A nanobody against a Microbulbifer DUF4174 protein

The surface covered by this nanobody, on a DUF4174 domain-containing protein from Microbulbifer, combined a helical face with neighboring strands and loops. All structures and outcomes here came from computer modelling, and none was confirmed by experiment.

Target sequence: MKSLVFTTLCLLLAQAGNAEDEGMENLSPLQWQNRILLVRSPKAAPDAEHQLRAAETAISERHLLWFLITAEGIRTNHAGTVSKQFTPNILERYFADQGTNVVLIGKDGGVKARARSLDLEAIFSLIDSMPMRREEMRRQAE

Starting nanobody: DVQLQASGGGSVQAGGSLRLSCVASQNTSSLLLMGWYRQVPGSQRERVALITADGPIYAGSVEGRFTISRDNAKNSIYLQMNNLKPEDSAVYYCRAIDFGVYWGQGTQVTVSS

The two are predicted to dock like this:
């Protein structure tokens, strides 16, 4: 009697273990869905995170996902999980140069801007100047 | 600026072991990434082993044979390389990332068959 219950529990645990191995490793799954704002800050960045979260409506209207990369881990408005490969992949692809701490990526996956510090108003103005964003705003007004 | 001093390279026979060390000139507690890359002449540098807030990561070709570790008290990382193969022969570079990107000088690893 105990062995049948034990066997059933082991099968359930095995299925749960498989679900934990998957997570987003790079930005490819987000192409054509979202604009991406990458912010690296080796120190904890509570002011940057607060600023991003306070602008939730303006961010959501622009289909913008943000990733704040810190020495303590990643903060993001992305609902899914990221794999342990994500941080090194992002740092190597987008932050190989000196002096860049902010990267804006368009829906096409292309880098649209690089900056030393986060300026959300400048980021929003740049996004709003893009042809795809102007078309999105025209459709939203309809 | 972070200065990185790599050491521990050398020549060994296949199946042998080496331990690489990299000492950073500054406190490493705020680094986003530290790790080891390698380069064979005529190729780009490739990732070997990295350490981040999410733990260690290895290239598939070295997983199970190489171990990266960190000693924060000594501002150092180490690469224990076991069961070395001729294809592991390369110049090994230590790298660190914070607000800048820093490379150590290379250390040669040569594995003879």
């Amino acid at each position: 009697m105990k062995s049948l219950v034990f066997t059933t529990l082991c099968l359930l645990l095995a299925q749960a273990g498989n679900a934990e191995d998957e997570g987003m490793e790079n930005l490819s799954p987000l192409q054509w869905q979202n604009r991406i704002l990458l912010v690296r800050s080796p120190k904890a960045a509570p002011d940057a995170e607060h600023q991003l979260r306070a602008a939730e409506t303006a961010i959501s209207e622009r289909h913008l996902l943000w990733f704040l990369i810190t020495a303590e881990g990643i903060r993001t408005n992305h609902a899914g999980t990221v794999s342990k490969q994500f941080t090194p992949n992002i740092l190597e692809r987008y932050f190989a140069d000196q002096g860049t701490n902010v990267v804006l990526i368009g829906k096409d996956g292309g880098v649209k801007a690089r900056a030393r510090s986060l300026d959300l108003e400048a980021i929003f103005s740049l996004i709003d100047s893009m042809p795809m964003r102007r078309e999105e705003m025209r459709r939203q007004a309809e | 600026d972070v200065q990185l001093q790599a050491s521990g390279g050398g020549s060994v026979q296949a199946g042998g072991s080496l331990r690489l060390s990299c000492v950073a000139s500054q406190n490493t507690s705020s680094l986003l990434l530290m790790g080891w890359y390698r380069q064979v002449p005529g190729s780009q540098r490739e990732r070997v082993a990295l350490i981040t807030a999410d733990g260690p990561i290895y290239a598939g070709s070295v997983e199970g044979r190489f171990t990266i570790s960190r000693d924060n008290a000594k501002n150092s990382i180490y690469l224990q390389m076991n069961n070395l193969k001729p294809e592991d022969s390369a110049v090994y570079y230590c790298r660190a990332i914070d607000f800048g990107v820093y490379w150590g000088q290379g250390t040669q690893v040569t594995v003879s068959s």

Residues are numbered sequentially along each chain, without an antibody numbering scheme. In the starting model, binder L33, L50 and I97 lay against target P88 or L91 on the helical face, while framework residues Y37 and R47 engaged target E92. Binder L32 sat among target R40, P42, I69, T70 and L91, and the CDR3 backbone hydrogen-bonded to target R40. Every step mutated the nanobody and was compared with the incumbent, the best design up to that point.

The first step, S30F+A53M, was predicted to bind worse. Binder S30 in CDR1 had rested on target P42, and A53 in CDR2 on target E72. The variant could not be placed reliably, so its contacts were unknown. Both mutations added bulk at existing contacts, and either may have crowded the interface.

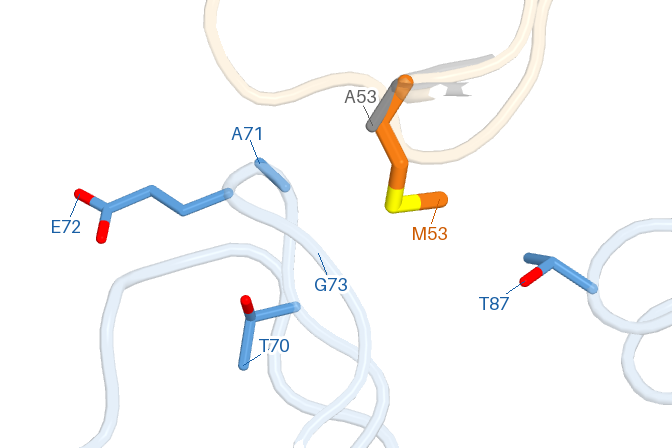
A53M beside target T70, A71, E72, G73 and T87, with the old side chain gray, the new one orange and target residues blue. The close-ups each come from a single predicted structure, whose polar contacts are dashed; some don't hold up in repeat predictions, and the text doesn't count them.

Predicted binding was also worse with L33E. This CDR1 leucine had covered target P88 and L91, and the glutamate variant had no dependable pose. A carboxylate is costly to bury against nonpolar side chains, which probably explains the loss.

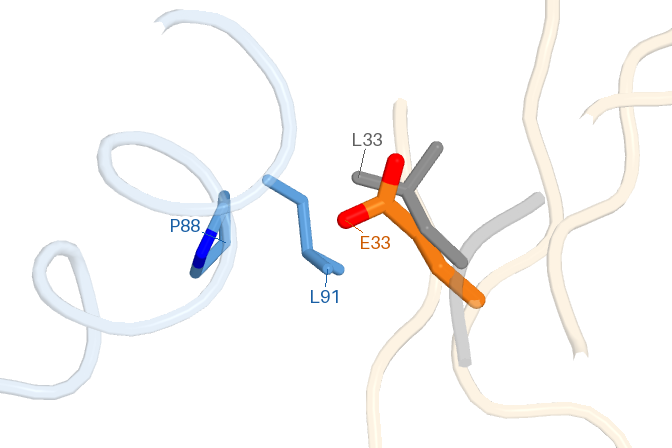
L33E with target P88 and L91.

S30W+P56D+I97A was predicted to bind far worse. Binder S30 had met target P42, P56 in CDR2 had grazed target K84, and I97 in CDR3 had leaned on target L91. No trustworthy complex emerged. The bulky tryptophan, the lost proline rigidity and the reduced hydrophobic cover were all plausible causes.

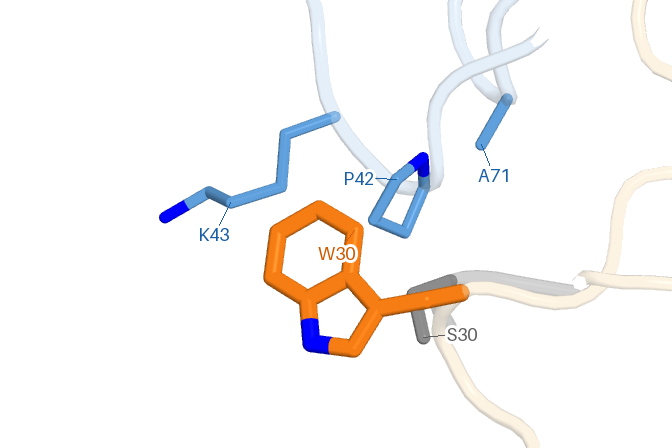
S30W near target P42, K43 and A71.

A53K, tried alone, gave worse predicted binding. A lysine might seem a natural partner for target E72, which the alanine had touched, but the model found no convincing arrangement. Both long side chains tried here appeared in weaker designs, suggesting limited room.

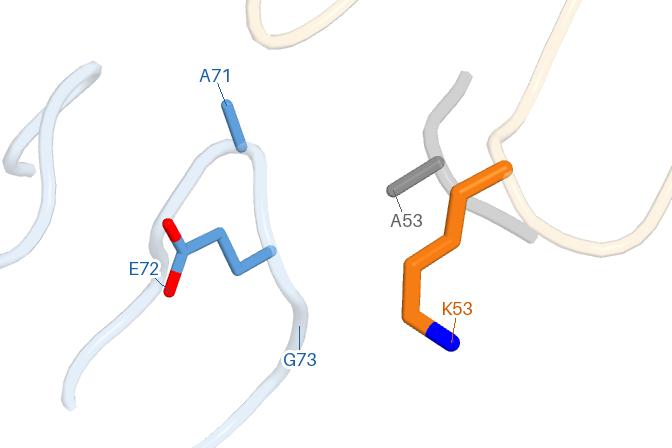
A53K beside target A71, E72 and G73.

With L50H+G100S, the nanobody was predicted to bind far worse. Binder L50 in CDR2 had pressed on target P88, while G100 in CDR3 had skimmed target R40 and Q98. The variant's placement was uncertain. Histidine may have been too polar for the proline, or serine may have disturbed a backbone shape that favored glycine.

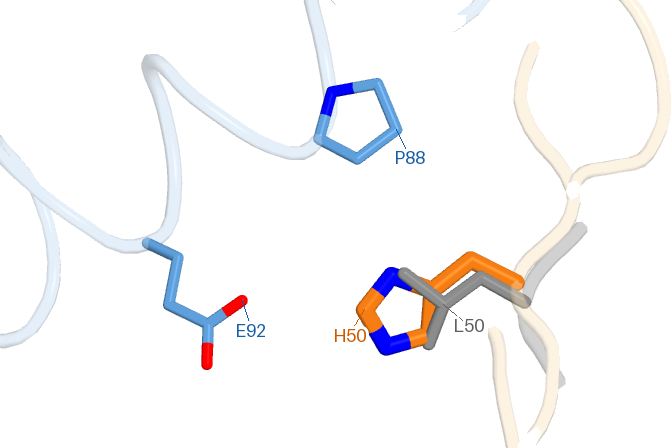
L50H with target P88 and E92.

S29Q+G100P likewise made predicted binding far worse, and it yielded no reliable pose. Binder S29 in CDR1 had only brushed target A71, and G100 had made little contact itself. Proline sharply restricts the backbone, so it may have distorted CDR3 beside the hydrogen bonds to target R40. Glycine thus looked useful, although it was never replaced on its own.

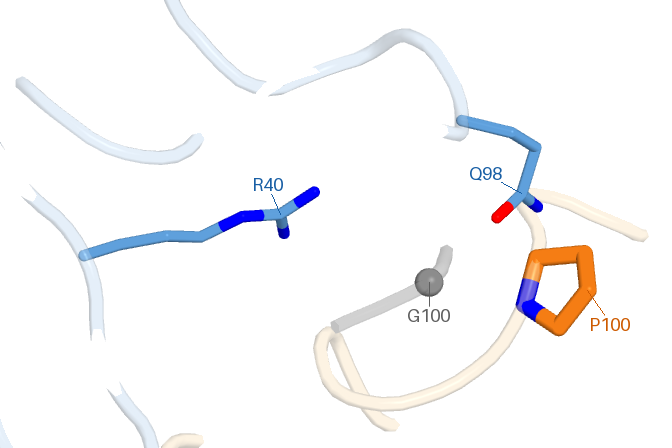
G100P near target R40 and Q98, with the variant laid onto the earlier design's pose.

V101D was predicted to bind far better and became the incumbent. The CDR3 valine had lain against target A96, with a backbone hydrogen bond to target Q98, whereas the aspartate only grazed both. These diminished contacts did not explain the gain. One possibility is that this edge of the interface was poorly suited to a hydrophobic side chain.

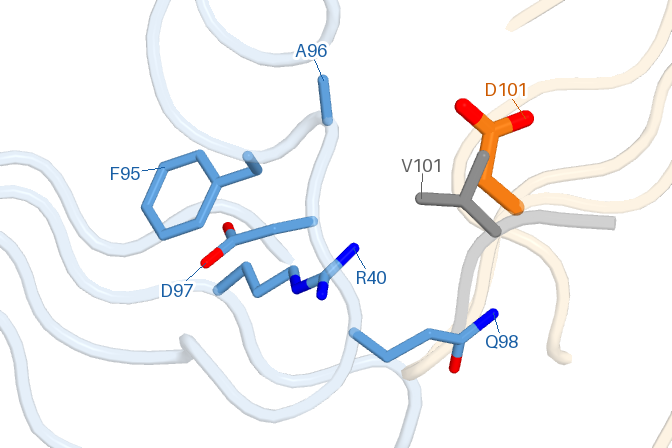
V101D among target R40, F95, A96, D97 and Q98.

On that new background, R95N was predicted to bind far worse. Binder R95 in CDR3 had formed a salt bridge with target E92. The shorter, neutral asparagine kept no consistent contact, and binder Y37 lost its hydrogen bond to E92 as well. The arginine probably helped organize the polar network around this glutamate.

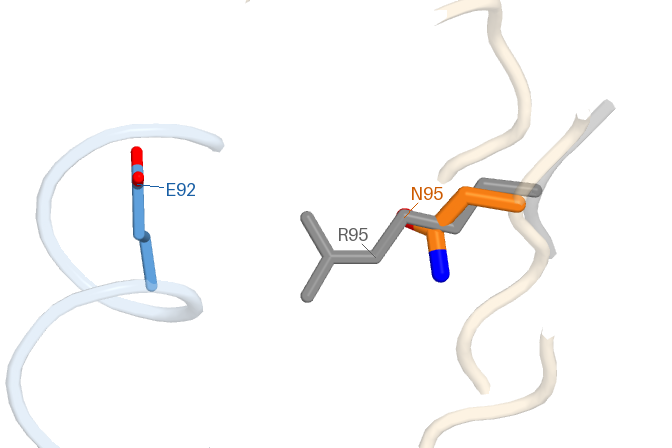
R95N with target E92.

S29G+D54S+R95E also gave far worse predicted binding, with no credible placement on the target. Binder S29 had been at the fringe of target A71, D54 in CDR2 had touched target K84, and R95 had paired with target E92. Putting like charges together at E92 was the obvious suspect, though the other mutations may have contributed.

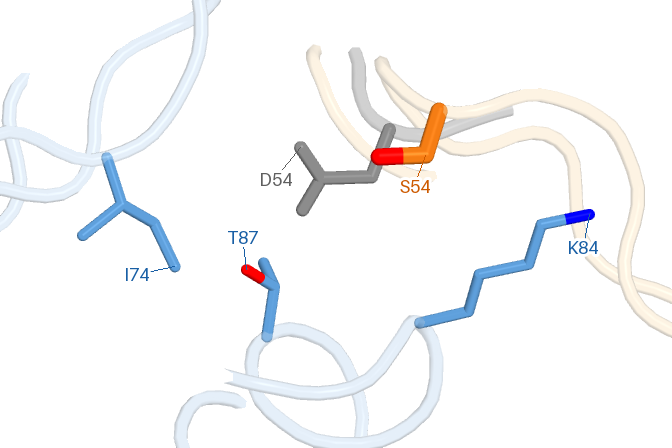
D54S near target I74, K84 and T87.

I57V+D98S was predicted to bind better and took over as the incumbent. In CDR2, the smaller valine kept the isoleucine's contact with target K84 and Q85 but no longer reached P88. In CDR3, serine preserved the aspartate's backbone hydrogen bond to target R40 and its contact with P42. Binder D101 engaged target A96 and Q98 more closely, while binder R95 lost its salt bridge and F99 its contact with target N101. These mixed shifts did not account for the gain, and neither mutation could be credited separately.

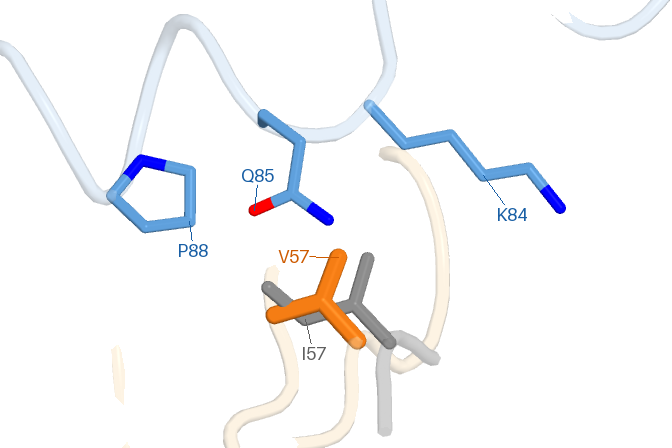
I57V beside target K84, Q85 and P88.

L31F left predicted binding about the same and was not retained. Leucine and phenylalanine at this CDR1 position both made only glancing contact with target A71, so the ring apparently had little to grip. Elsewhere, binder D101 eased away from target A96.

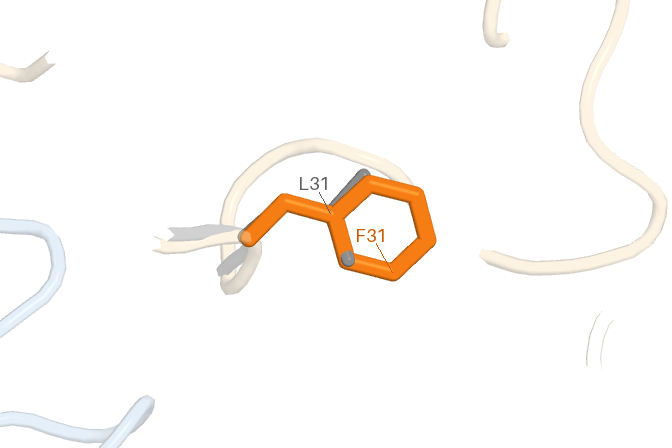
L31F, with no target residue close enough to be drawn.

The combination L31F+D54E+F99Y was predicted to bind better, and all three mutations entered the incumbent. Binder F31 remained peripheral. Where D54 had touched target K84, the longer glutamate lay against target I74 and hydrogen-bonded to its backbone and to target T87. Binder Y99 kept the phenylalanine's backbone bond to target R40 and contact with P42, and also reached target N101. The R95 salt bridge returned, while binder D101 loosened its hold on target A96 and Q98. The glutamate's reach offered an attractive explanation, but no variant isolated it.

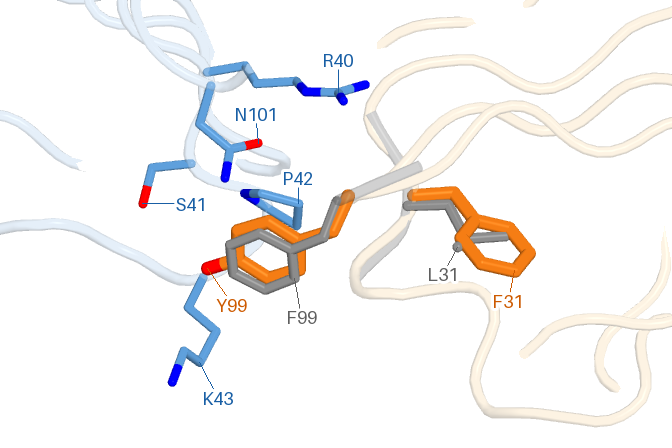
F99Y and L31F, with target R40, S41, P42, K43 and N101.

P56T+D101T made no appreciable difference to predicted binding, so the incumbent stayed. Binder T56 gained a backbone hydrogen bond to target K84, which the proline had merely grazed. Binder T101, much like the aspartate, stayed loosely near target A96 and Q98, and also F95. Binder Y37 lost some contact with target E92. An added hydrogen bond did not guarantee an improvement.

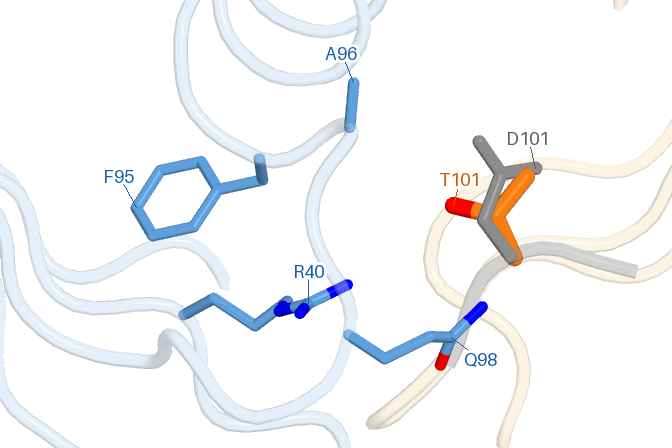
D101T near target R40, F95, A96 and Q98.

V57T+D101T was also predicted to bind about as well as the incumbent, and was set aside. Binder T57, similar in shape to valine, kept the contact with target K84 and added Q85, while T101 brushed target F95 and A96. Together with the previous step, this suggested that position 101 did not require a negative charge.

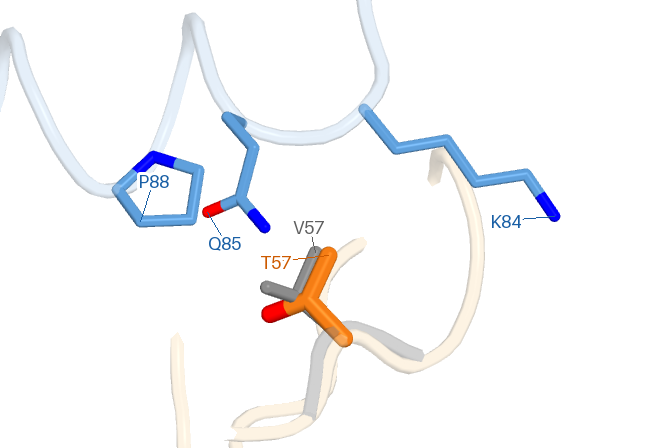
V57T beside target K84, Q85 and P88.

Predicted binding was again essentially unchanged with S29A+S98Y+D101G, and the incumbent stood. Binder A29 grazed target A71 as serine had, and G101 remained marginal. Y98 kept the serine's backbone bond to target R40 and contact with P42, as expected of an interaction that depends little on the side chain. Binder Y102 gained a hydrogen bond to target Q98, perhaps offsetting the loss of the R95 salt bridge and of the packing of binder E54 against target I74 and Y99 against target N101.

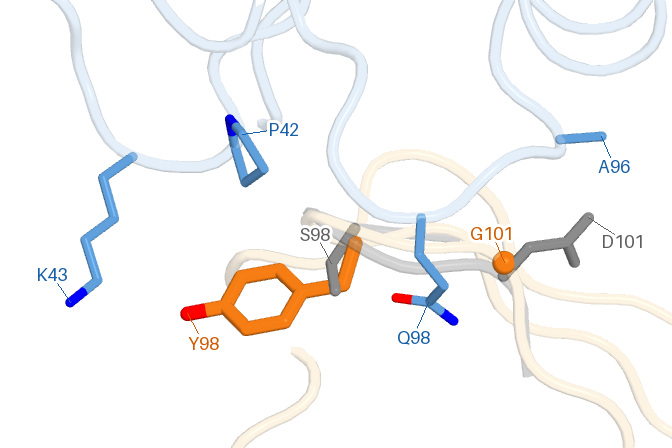
S98Y and D101G with target P42, K43, A96 and Q98.

L32W was predicted to bind far worse. The tryptophan in CDR1 kept the leucine's contacts with target R40, P42, I69, T70 and L91, and added hydrogen bonds to the backbone of target S41 and I69. However, binder Y37 lost its packing against target E92, and binder S98 against target P42. The ring was probably too large for this site and displaced other parts of the interface, despite its richer contacts.

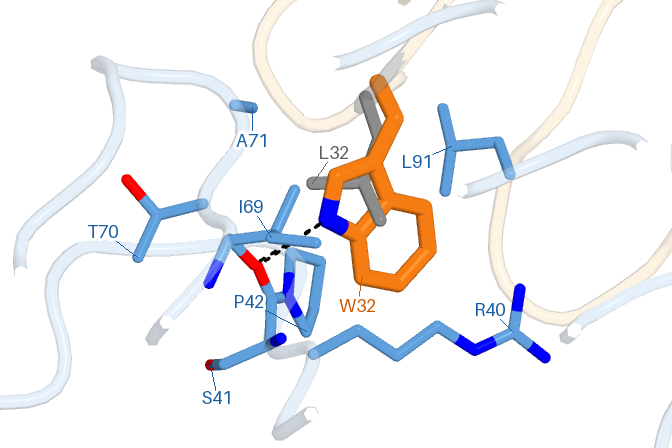
L32W among target R40, S41, P42, I69, T70, A71 and L91.

For E54N+Y99L, too, predicted binding was far worse. The shorter asparagine lost the glutamate's hydrogen bonds to target I74 and T87, and only skimmed target S83, K84 and T87. Binder L99 held on to target R40 and P42 but not N101. Binder L32 also slipped from target P42 and I69, and S98 from P42, suggesting a wider loosening that either mutation could have caused.

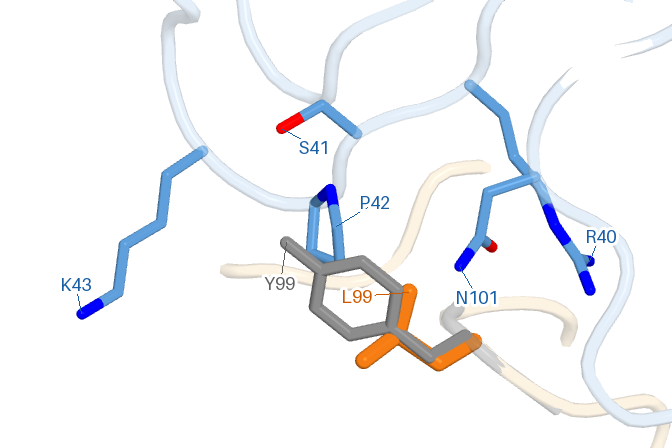
Y99L near target R40, S41, P42, K43 and N101.

Y99D was predicted to bind about the same and did not replace the incumbent. The aspartate kept the backbone bond to target R40 but gave up the tyrosine's contacts with target P42 and N101. Binder D101 moved closer to target A96 and Q98, while the R95 salt bridge and some packing by E54 and S98 disappeared. The ring therefore seemed dispensable, which pointed toward position 54 in the previous loss without proving it.

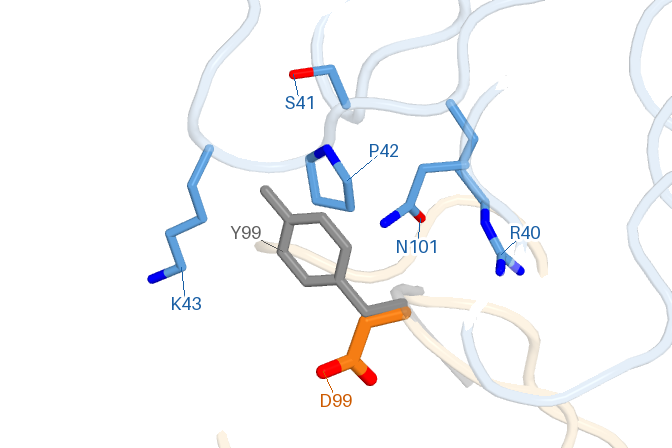
Y99D near target R40, S41, P42, K43 and N101.

The best design overall carried L31F+D54E+I57V+D98S+F99Y+V101D. It had a confidently modelled interface and was predicted to bind far better than the starting nanobody.

Final nanobody: DVQLQASGGGSVQAGGSLRLSCVASQNTSSFLLMGWYRQVPGSQRERVALITAEGPVYAGSVEGRFTISRDNAKNSIYLQMNNLKPEDSAVYYCRAISYGDYWGQGTQVTVSS

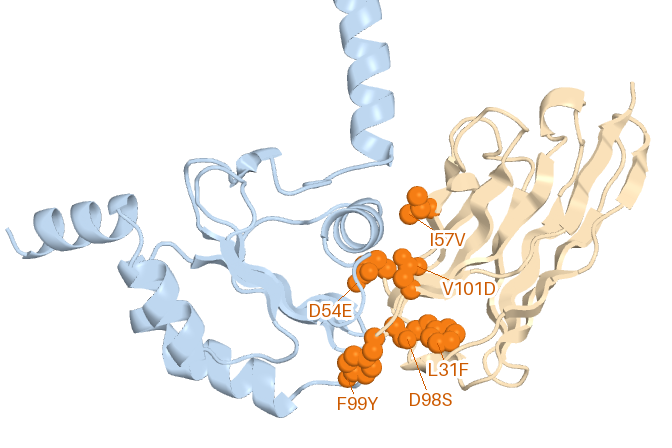
The whole final complex, with the target pale blue, the binder pale orange and side chains that differ from the start as orange spheres.

For this target, the predictions favored a hydrophobic core of moderate size: leucine at binder 32 beside target I69 and L91, and leucine at 33 over target P88 and L91. Binder L50 and I97 completed that patch, though they were changed only in combinations. Target E92 was best met by binder R95 alongside Y37 and R47, even though the R95 salt bridge came and went between models. Glutamate at binder 54 appeared to supply the reach for target I74 and T87. Binder 98 and 99 held target R40 through their backbones and accepted varied side chains, while at binder 101 aspartate was favored over valine, with threonine and glycine tolerated in combinations. The predictions argued against tryptophan at binder 32, an acid at 33, long side chains at 53 and loss of the arginine at 95, and more tentatively against large rings at 30 or replacing the glycine at 100.